Biochemist: The target is a nucleotidyltransferase from Bacillales: MPRMAAEGTILKDTDGFIISVKNEAQRLLDAGPEGWPKDTVDIKRYFITDALEDFLGSSYRAEDLFIAGTLAELISEFYLRTNGQWIGASKWVVRALKRFNGEFADNFVEAFDSFYRTGDKSKIVSLADEVLHPYGGRLFAGFSIGKDQAYSRNC

The starting minibinder is: DKEQIKEILDVIKEIIEAFKERGNEEDLFEFLKKLAKAIKSILGPDYDIRAVRQKPIRTSGKTVSYIIITITKPKDNNTFSLKFVFEDDQ

In silico complex, binder last:
């Protein structure tokens, strides 16, 4: 009967489908996200540069504490995505960093721990310049804010 | 049939929960779009699957957003959905 054949086919296809879905999901996880196009890399370089200039230009600790938080997000995002890695959220940011590069992860944590305990900005600045260096370093593009991407951090 | 589609959605839910620990909402949606495209290719013409993201809505000091995975069996006009809610206290 066509109905019995269809039901049997559905059951067999469902079992093979489940295995195929699990395999594909694992392959997508291992492959990482799509690489950022050059325009996105440049916008993210600008966002890091802009936050660094705010950080270096500030001497008000209350503001510095929150600018450092912004830098932690921007630097980790930039490092992970430019190295083809999925970004973590919250506690998973450090876990993603450690999984990919333990030495960098230790330096990342040390840079922010040092700043929050002592006010020393130098390790955060060095870290930012380190991740930017392979892509041309800091990008100062303040006068090019006419494009939404160059102006908006939500891109 | 309904039970088989429910098994498929349970696997998708497990994958999403595992990914949720590793990624943020943007990564999750990018991953889900790729997964839905792959699943659509595996499912064949009897089913349609898509992932959609609804714009965030601010409610009572919270930002709430949704990612919705929908599987439709067009011949029977049946729709099965998983809805993932993201809340961010402000």
């Amino acid at each position: 009967m066509p109905r019995m054949a269809a039901e049997g086919t559905i059951l067999k296809d469902t079992d093979g489908f489940i295995i195929s879905v699990k395999n594909e999901a694992q392959r997508l996880l291992d492959a990482g996200p799509e690489g950022w196009p050059k325009d996105t890399v440049d916008i993210k370089r600008y966002f890091i540069t802009d936050a660094l200039e705010d950080f270096l230009g500030s001497s008000y600790r209350a503001e510095d504490l929150f600018i450092a938080g912004t830098l932690a997000e921007l630097i980790s995002e930039f490092y992970l995505r430019t190295n083809g890695q999925w970004i973590g959220a919250s506690k998973w940011v450090v876990r993603a960093l450690k999984r990919f590069n333990g030495e960098f992860a230790d330096n990342f944590v040390e840079a922010f721990d040092s700043f929050y305990r002592t006010g020393d900005k130098s390790k955060i600045v060095s870290l930012a310049d380190e991740v930017l260096h392979p892509y041309g370093g800091r990008l100062f593009a303040g006068f090019s804010i006419g494009k939404d991407q160059a102006y908006s951090r939500n891109c | 049939d309904k039970e088989q589609i429910k098994e498929i959605l349970d696997v998708i839910k497990e994958i999403i929960e595992a990914f949720k620990e590793r990624g943020n909402e943007e990564d999750l949606f990018e991953f889900l779009k790729k997964l839905a495209k792959a699943i659509k290719s595996i499912l064949g013409p009897d089913y349609d699957i898509r992932a959609v993201r609804q714009k965030p809505i601010r409610t009572s000091g919270k930002t709430v957003s949704y990612i919705i995975i929908t599987i439709t069996k067009p011949k029977d006009n049946n729709t099965f959905s998983l809805k993932f809610v993201f809340e961010d206290d402000q």

Structural biologist: All structures and effects of sequence changes here are computed predictions, not measurements.

Biochemist: Binder Gln4 rests against target Ile10 and Leu11, and binder Ile8 against Phe17. Good or bad for binding: Gln4→Glu + Ile8→Asn?

Structural biologist: Very bad, by prediction. No reliable binding pose emerges. Polar asparagine probably suits the target's aromatic ring poorly, though the added charge could also matter.

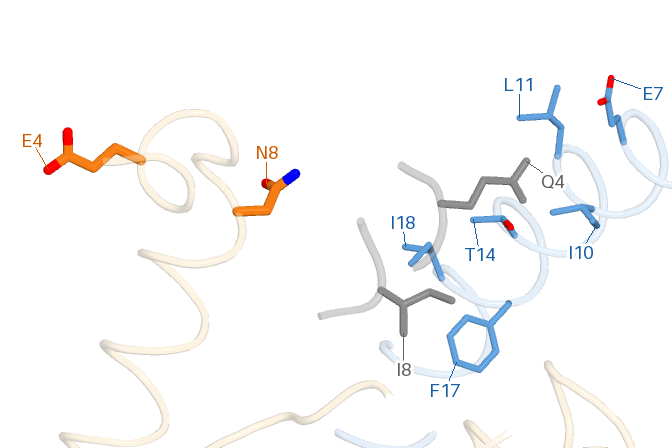
Gln4→Glu + Ile8→Asn on the earlier pose, with old side chains gray, new ones orange, and target residues, including Leu11 and Phe17, blue. The close-ups each come from a single predicted structure, whose polar contacts are dashed; the description keeps to bonds found in a majority of the models.

Biochemist: Binder Phe19 touches target Leu29 and Trp86. After Phe19→Leu, is binding more or less avid?

Structural biologist: More avid, as modelled, making this the baseline. Leucine keeps only Leu29, and binder Glu21 loses its packing against target Trp92. The smaller hydrophobic side chain may fit more easily, but the contacts don't explain the gain.

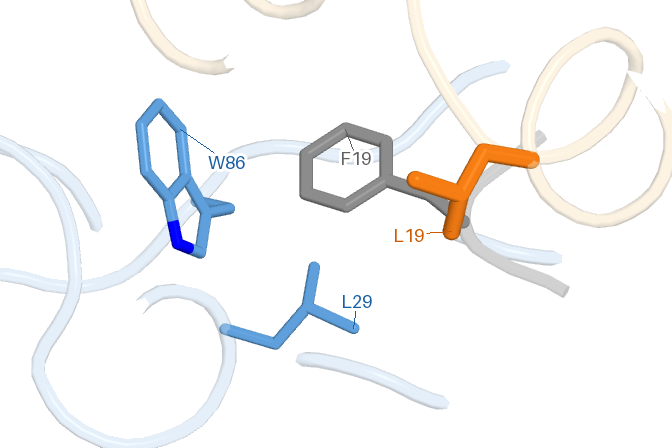
Phe19→Leu beside target Leu29 and Trp86.

Biochemist: Binder Arg22 meets target Ala89 and Trp92, Phe31 meets target Ala25, Leu28, Leu29 and Trp86, and Ile42 meets target Phe17, Ser20 and Val21. What happens with Arg22→His + Phe31→Leu + Ile42→Val?

Structural biologist: Predicted binding deteriorates sharply, leaving no dependable pose. Shrinking two hydrophobic side chains may underfill the interface, though no change is isolated.

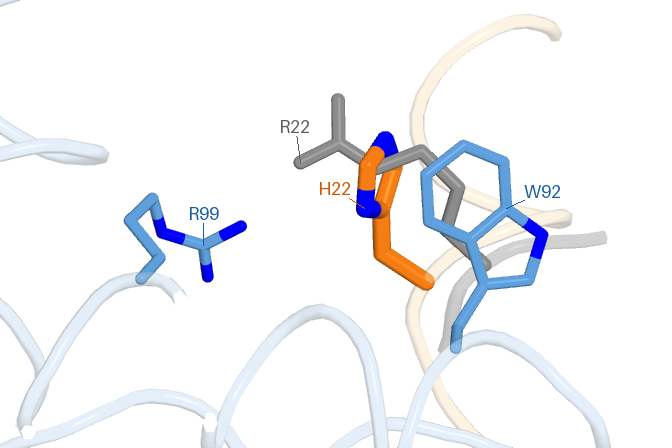
Arg22→His on the earlier pose, near target Trp92 and Arg99.

Biochemist: Binder Glu30 pairs with target Arg81 and contacts Glu34 and Trp86; binder Leu35 touches Ala25 and Leu28. Would you expect Glu30→Lys + Leu35→Lys to loosen the hold?

Structural biologist: Yes, I'd expect it to loosen greatly. The binder cannot be placed with confidence. One lysine plausibly repels Arg81 while the other buries a charge against nonpolar surface.

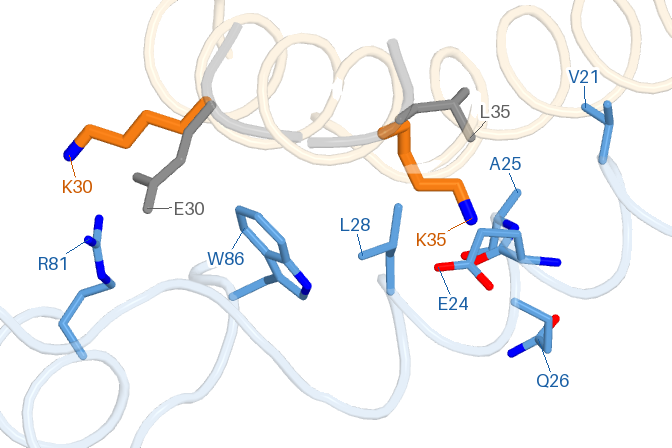
Glu30→Lys + Leu35→Lys on the earlier pose, near target Ala25, Leu28 and Arg81.

Biochemist: Binder Glu7 touches target Thr14 and Ile18; binder Asp27 pairs with Arg81 and contacts Trp86 and Ile87. I need something at least as good as the baseline. Does Glu7→Arg + Asp27→Ser clear that bar?

Structural biologist: Yes, it surpasses it in the predictions, and both changes stay. Arginine keeps Thr14 and forms a salt bridge with target Asp15, while serine retains only packing against Ile87. Either the new charge pair or the smaller residue could be helping.

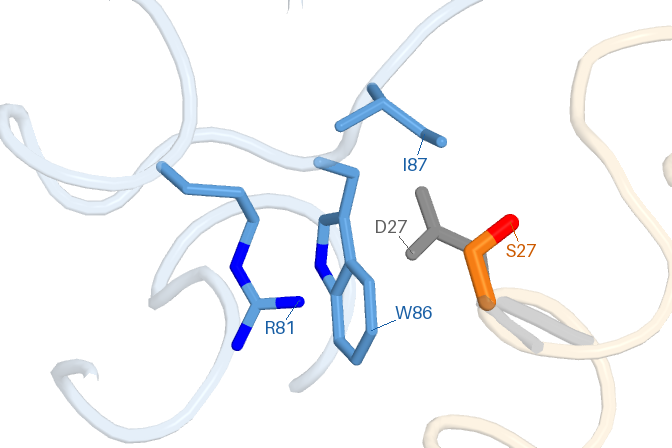
Asp27→Ser beside target Arg81, Trp86 and Ile87.

Biochemist: Binder Ala38, in the second helix, lies against target Glu24. Good or bad: Ala38→Lys?

Structural biologist: Very bad for computed binding. Lysine touches target Leu28 instead, forming no salt bridge with Glu24. This spot probably has room only for something small.

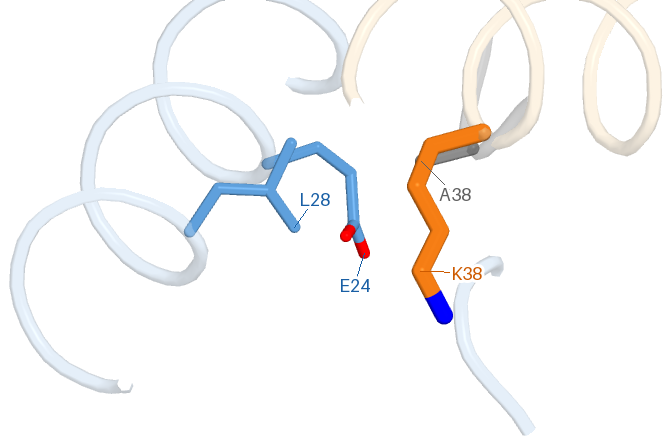
Ala38→Lys beside target Glu24 and Leu28.

Biochemist: Binder Phe31 sits among target Ala25, Leu28, Leu29 and Trp86, and binder Ile39 touches Val21. After Phe31→Leu + Ile39→His, is binding more or less avid?

Structural biologist: Far less avid, the predictions suggest, with no trustworthy pose. Both variants carrying Leu31 fare badly, hinting that the ring matters, but polar histidine against valine could also be responsible.

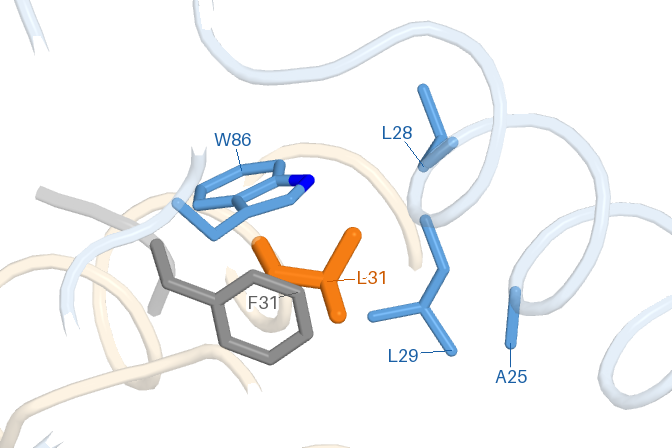
Phe31→Leu among target Ala25, Leu28, Leu29 and Trp86.

Biochemist: Binder Ile39 touches target Val21, and Ile42 touches target Phe17 and Ser20. What happens with Ile39→Val + Ile42→Met?

Structural biologist: Modelled binding improves, giving a new baseline. Both positions now reach Phe17 and Val21, methionine keeps Ser20, and binder Lys34 gains target Pro33. Flexible methionine beside a shorter valine may follow this surface more closely.

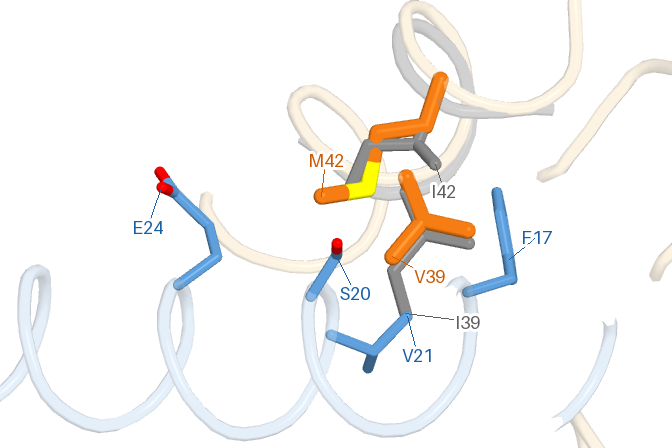
Ile39→Val + Ile42→Met against target Phe17, Ser20 and Val21.

Biochemist: Binder Gln4 touches target Leu11 and hydrogen-bonds to Thr14. Binder Lys34 lies along target Leu28, Pro33 and Trp86 and pairs with Glu34. Would Gln4→Thr + Lys34→Arg loosen the hold?

Structural biologist: Yes, the predicted hold loosens. Threonine only grazes Thr14, perhaps lacking glutamine's reach. Arginine keeps Leu28 but trades its other partners for a hydrogen bond to target Gly32's backbone. Either change could be costly.

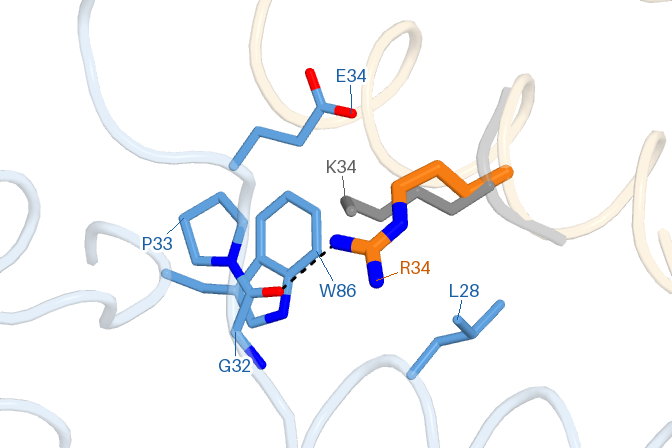
Lys34→Arg near target Leu28, Gly32 and Glu34.

Biochemist: Binder Arg7 pairs with target Asp15 and touches Thr14 and Ile18; binder Glu21 brushes Ala89 and Trp92. Does Arg7→Ala + Glu21→Asp at least equal the baseline?

Structural biologist: Yes, it roughly matches it by prediction, but isn't carried forward. Both new residues make only faint contacts. The Asp15 bridge seems dispensable, although a new one between binder Glu14 and target Lys22 may compensate.

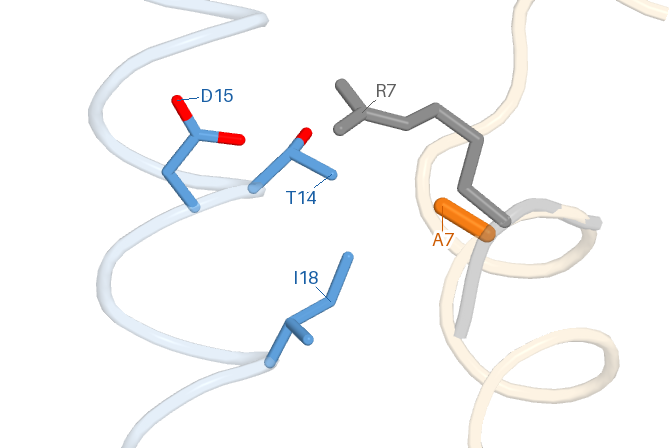
Arg7→Ala beside target Thr14, Asp15 and Ile18.

Biochemist: Binder Asp1 sits near the like charge of target Glu7, and binder Lys34 still pairs with target Glu34. Good or bad: Asp1→Ser + Lys34→Met?

Structural biologist: Neither, as computed, so the baseline stands. Serine skims target Leu11, and methionine keeps target Leu28 and Trp86. Reduced repulsion might offset the lost bridge, or both may matter little.

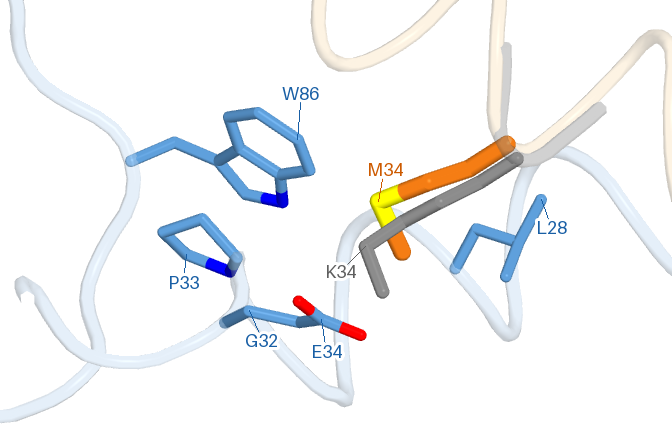
Lys34→Met near target Leu28, Glu34 and Trp86.

Biochemist: After Lys34→Met alone, replacing that same partner of target Glu34, is binding more or less avid?

Structural biologist: Apparently neither; predicted binding is about level, and lysine stays. Methionine covers target Leu28, Pro33 and Trp86 as lysine does, suggesting that lysine's hydrocarbon stem matters more than its charge.

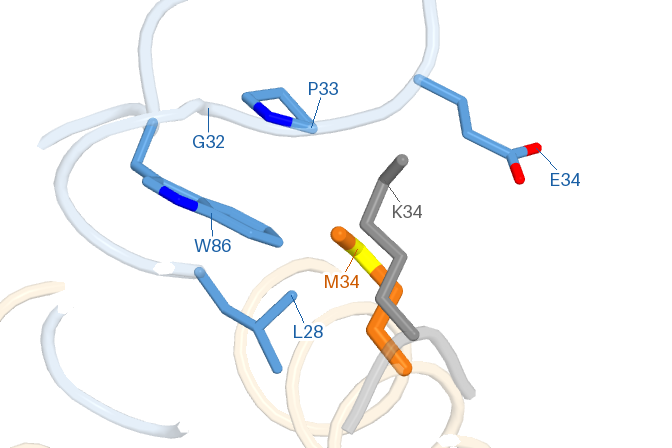
Lys34→Met near target Leu28, Pro33 and Trp86.

Biochemist: In the binder's loops, Arg22 shares a backbone hydrogen bond with target Ala89 and leans on Trp92, Asn24 grazes target Ile87, and Pro74 has no consistent partner. What happens with Arg22→Lys + Asn24→Pro + Pro74→Leu?

Structural biologist: Binding is predicted to improve, and all three enter the baseline. Lysine preserves both contacts, Pro24 settles against Ile87 as binder Ser27 leaves it, and Leu74 finds no steady partner. Proline may stiffen the loop usefully, though its contribution isn't isolated.

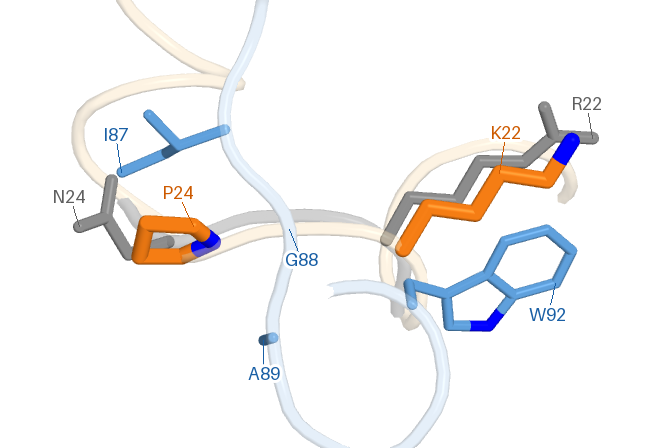
Arg22→Lys + Asn24→Pro beside target Ile87, Ala89 and Trp92.

Biochemist: Binder Leu43 touches target Ile10 and Phe17. Would you expect Leu43→Phe to loosen the hold?

Structural biologist: Yes, the modelled hold loosens. Phenylalanine keeps Phe17 but exchanges Ile10 for target Leu11, and binder Tyr47 loses Ile10 too. The ring is probably too bulky here.

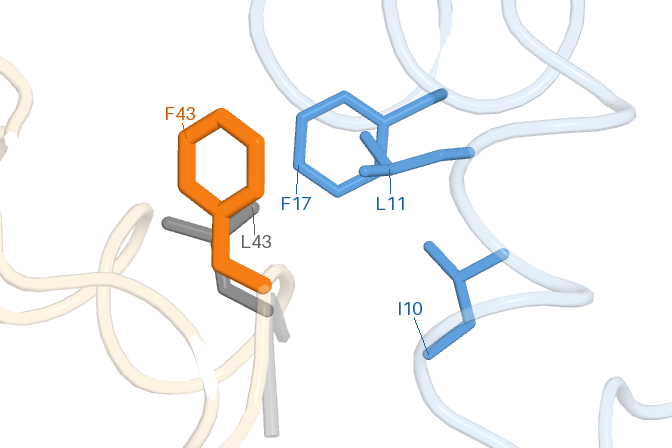
Leu43→Phe among target Ile10, Leu11 and Phe17.

Biochemist: Binder Asp1 now touches target Leu11, Lys22 holds target Ala89 and Trp92, and Gly23 brushes target Ile87 through Ala89. Does Asp1→Ser + Lys22→Met + Gly23→Leu measure up to the baseline?

Structural biologist: No, its predicted binding falls short. Serine only grazes Leu11, methionine preserves lysine's contacts, and leucine reaches target Trp86. Binder Pro24 gains target Gly88, while binder Lys34 loses its salt bridge. The loop may need glycine's backbone freedom, though the other changes could contribute.

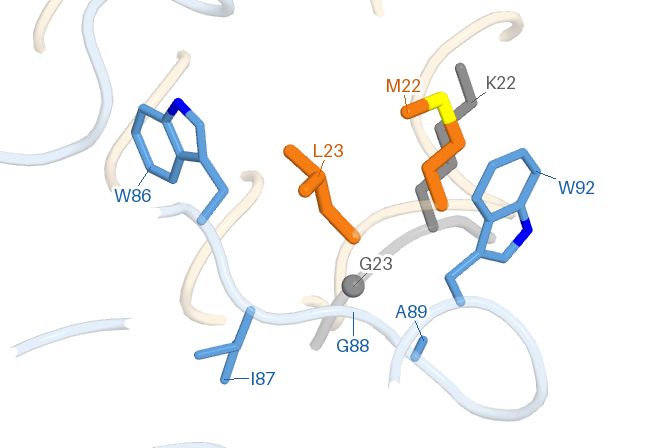
Lys22→Met + Gly23→Leu near target Trp86, Ala89 and Trp92.

Biochemist: Binder Ile8 rests on target Phe17, and binder Lys22 on Ala89 and Trp92. Good or bad: Ile8→Pro + Lys22→Arg?

Structural biologist: Bad, according to the predictions. Those contacts survive, but binder Gln4 loses target Thr14 and binder Val39 loses Phe17. Proline, lacking a backbone hydrogen-bond donor, probably distorts the first helix.

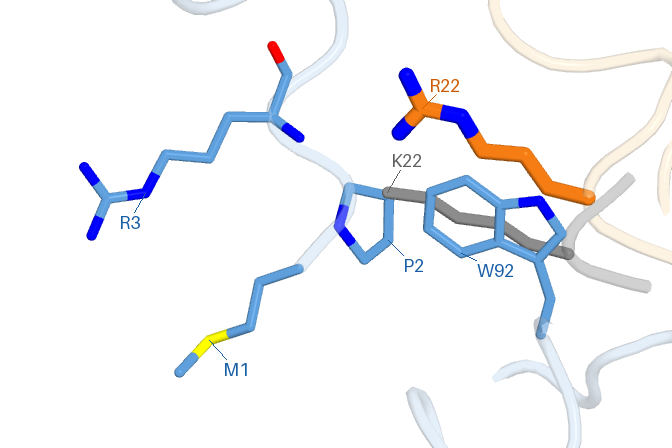
Lys22→Arg with target Met1, Pro2, Arg3 and Trp92.

Biochemist: Binder Glu14 skims target Lys22, and binder Pro24 rests on Ile87. After Glu14→Asn + Pro24→Leu, is binding more or less avid?

Structural biologist: Much less avid, as modelled. Asparagine has no steady partner, and leucine moves to target Trp86. Binder Glu26 and Ser27 gain contacts on that target loop, but binder Lys22 loses Ala89 and Trp92. Removing proline plausibly lets the binder's loop rearrange.

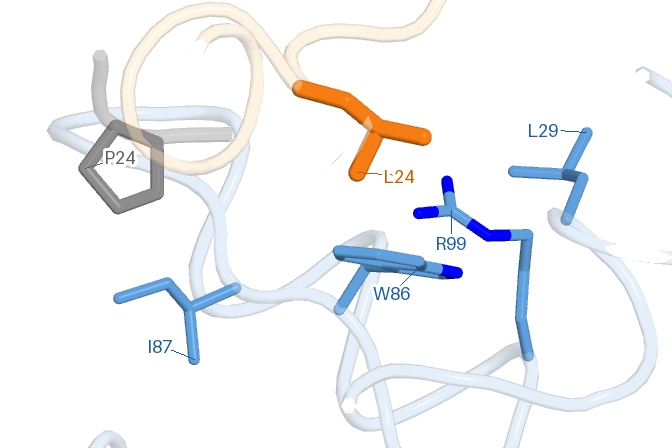
Pro24→Leu near target Trp86 and Ile87, with the old binder laid onto the new pose.

Biochemist: Which design comes out best overall?

Structural biologist: The one carrying Glu7→Arg + Phe19→Leu + Arg22→Lys + Asn24→Pro + Asp27→Ser + Ile39→Val + Ile42→Met + Pro74→Leu. It has a confidently modelled interface and far better predicted binding than the start: DKEQIKRILDVIKEIIEALKEKGPEESLFEFLKKLAKAVKSMLGPDYDIRAVRQKPIRTSGKTVSYIIITITKLKDNNTFSLKFVFEDDQ

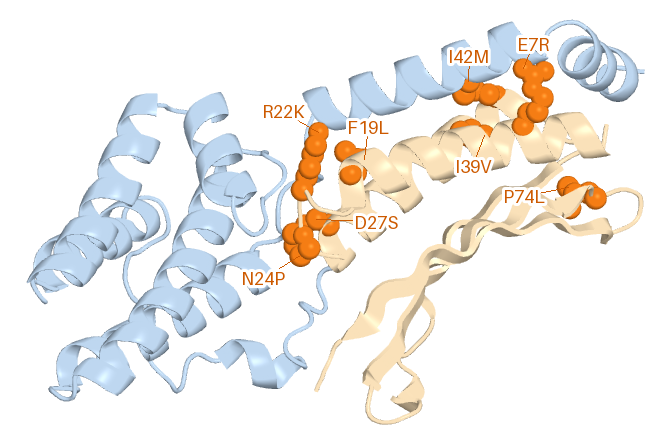
The final complex, with the target pale blue, the binder pale orange and changed side chains as orange spheres.

Biochemist: So what does this target want from a binder?

Structural biologist: The predictions favor two helices presenting closely fitted nonpolar side chains. Binder Ile8, Val39, Met42 and Leu43 surround target Phe17, while binder Leu19, Phe31 and Leu35 cover the patch formed by target Ala25, Leu28, Leu29 and Trp86. Binder position 38 seems to need a small residue, and 34 a long chain, either lysine or methionine.

Around that core, they favor binder Gln4 hydrogen-bonding to target Thr14, binder Glu30 pairing with target Arg81, and a Lys22, Gly23, Pro24 loop holding target Ile87, Ala89 and Trp92. The salt bridges to target Asp15 and Glu34 look optional.

Much of this rests on combined changes, but the predictions argue against polar or charged residues on the hydrophobic face, extra bulk at binder positions 38 and 43, proline within the first helix, and leucine in place of the loop's glycine or proline.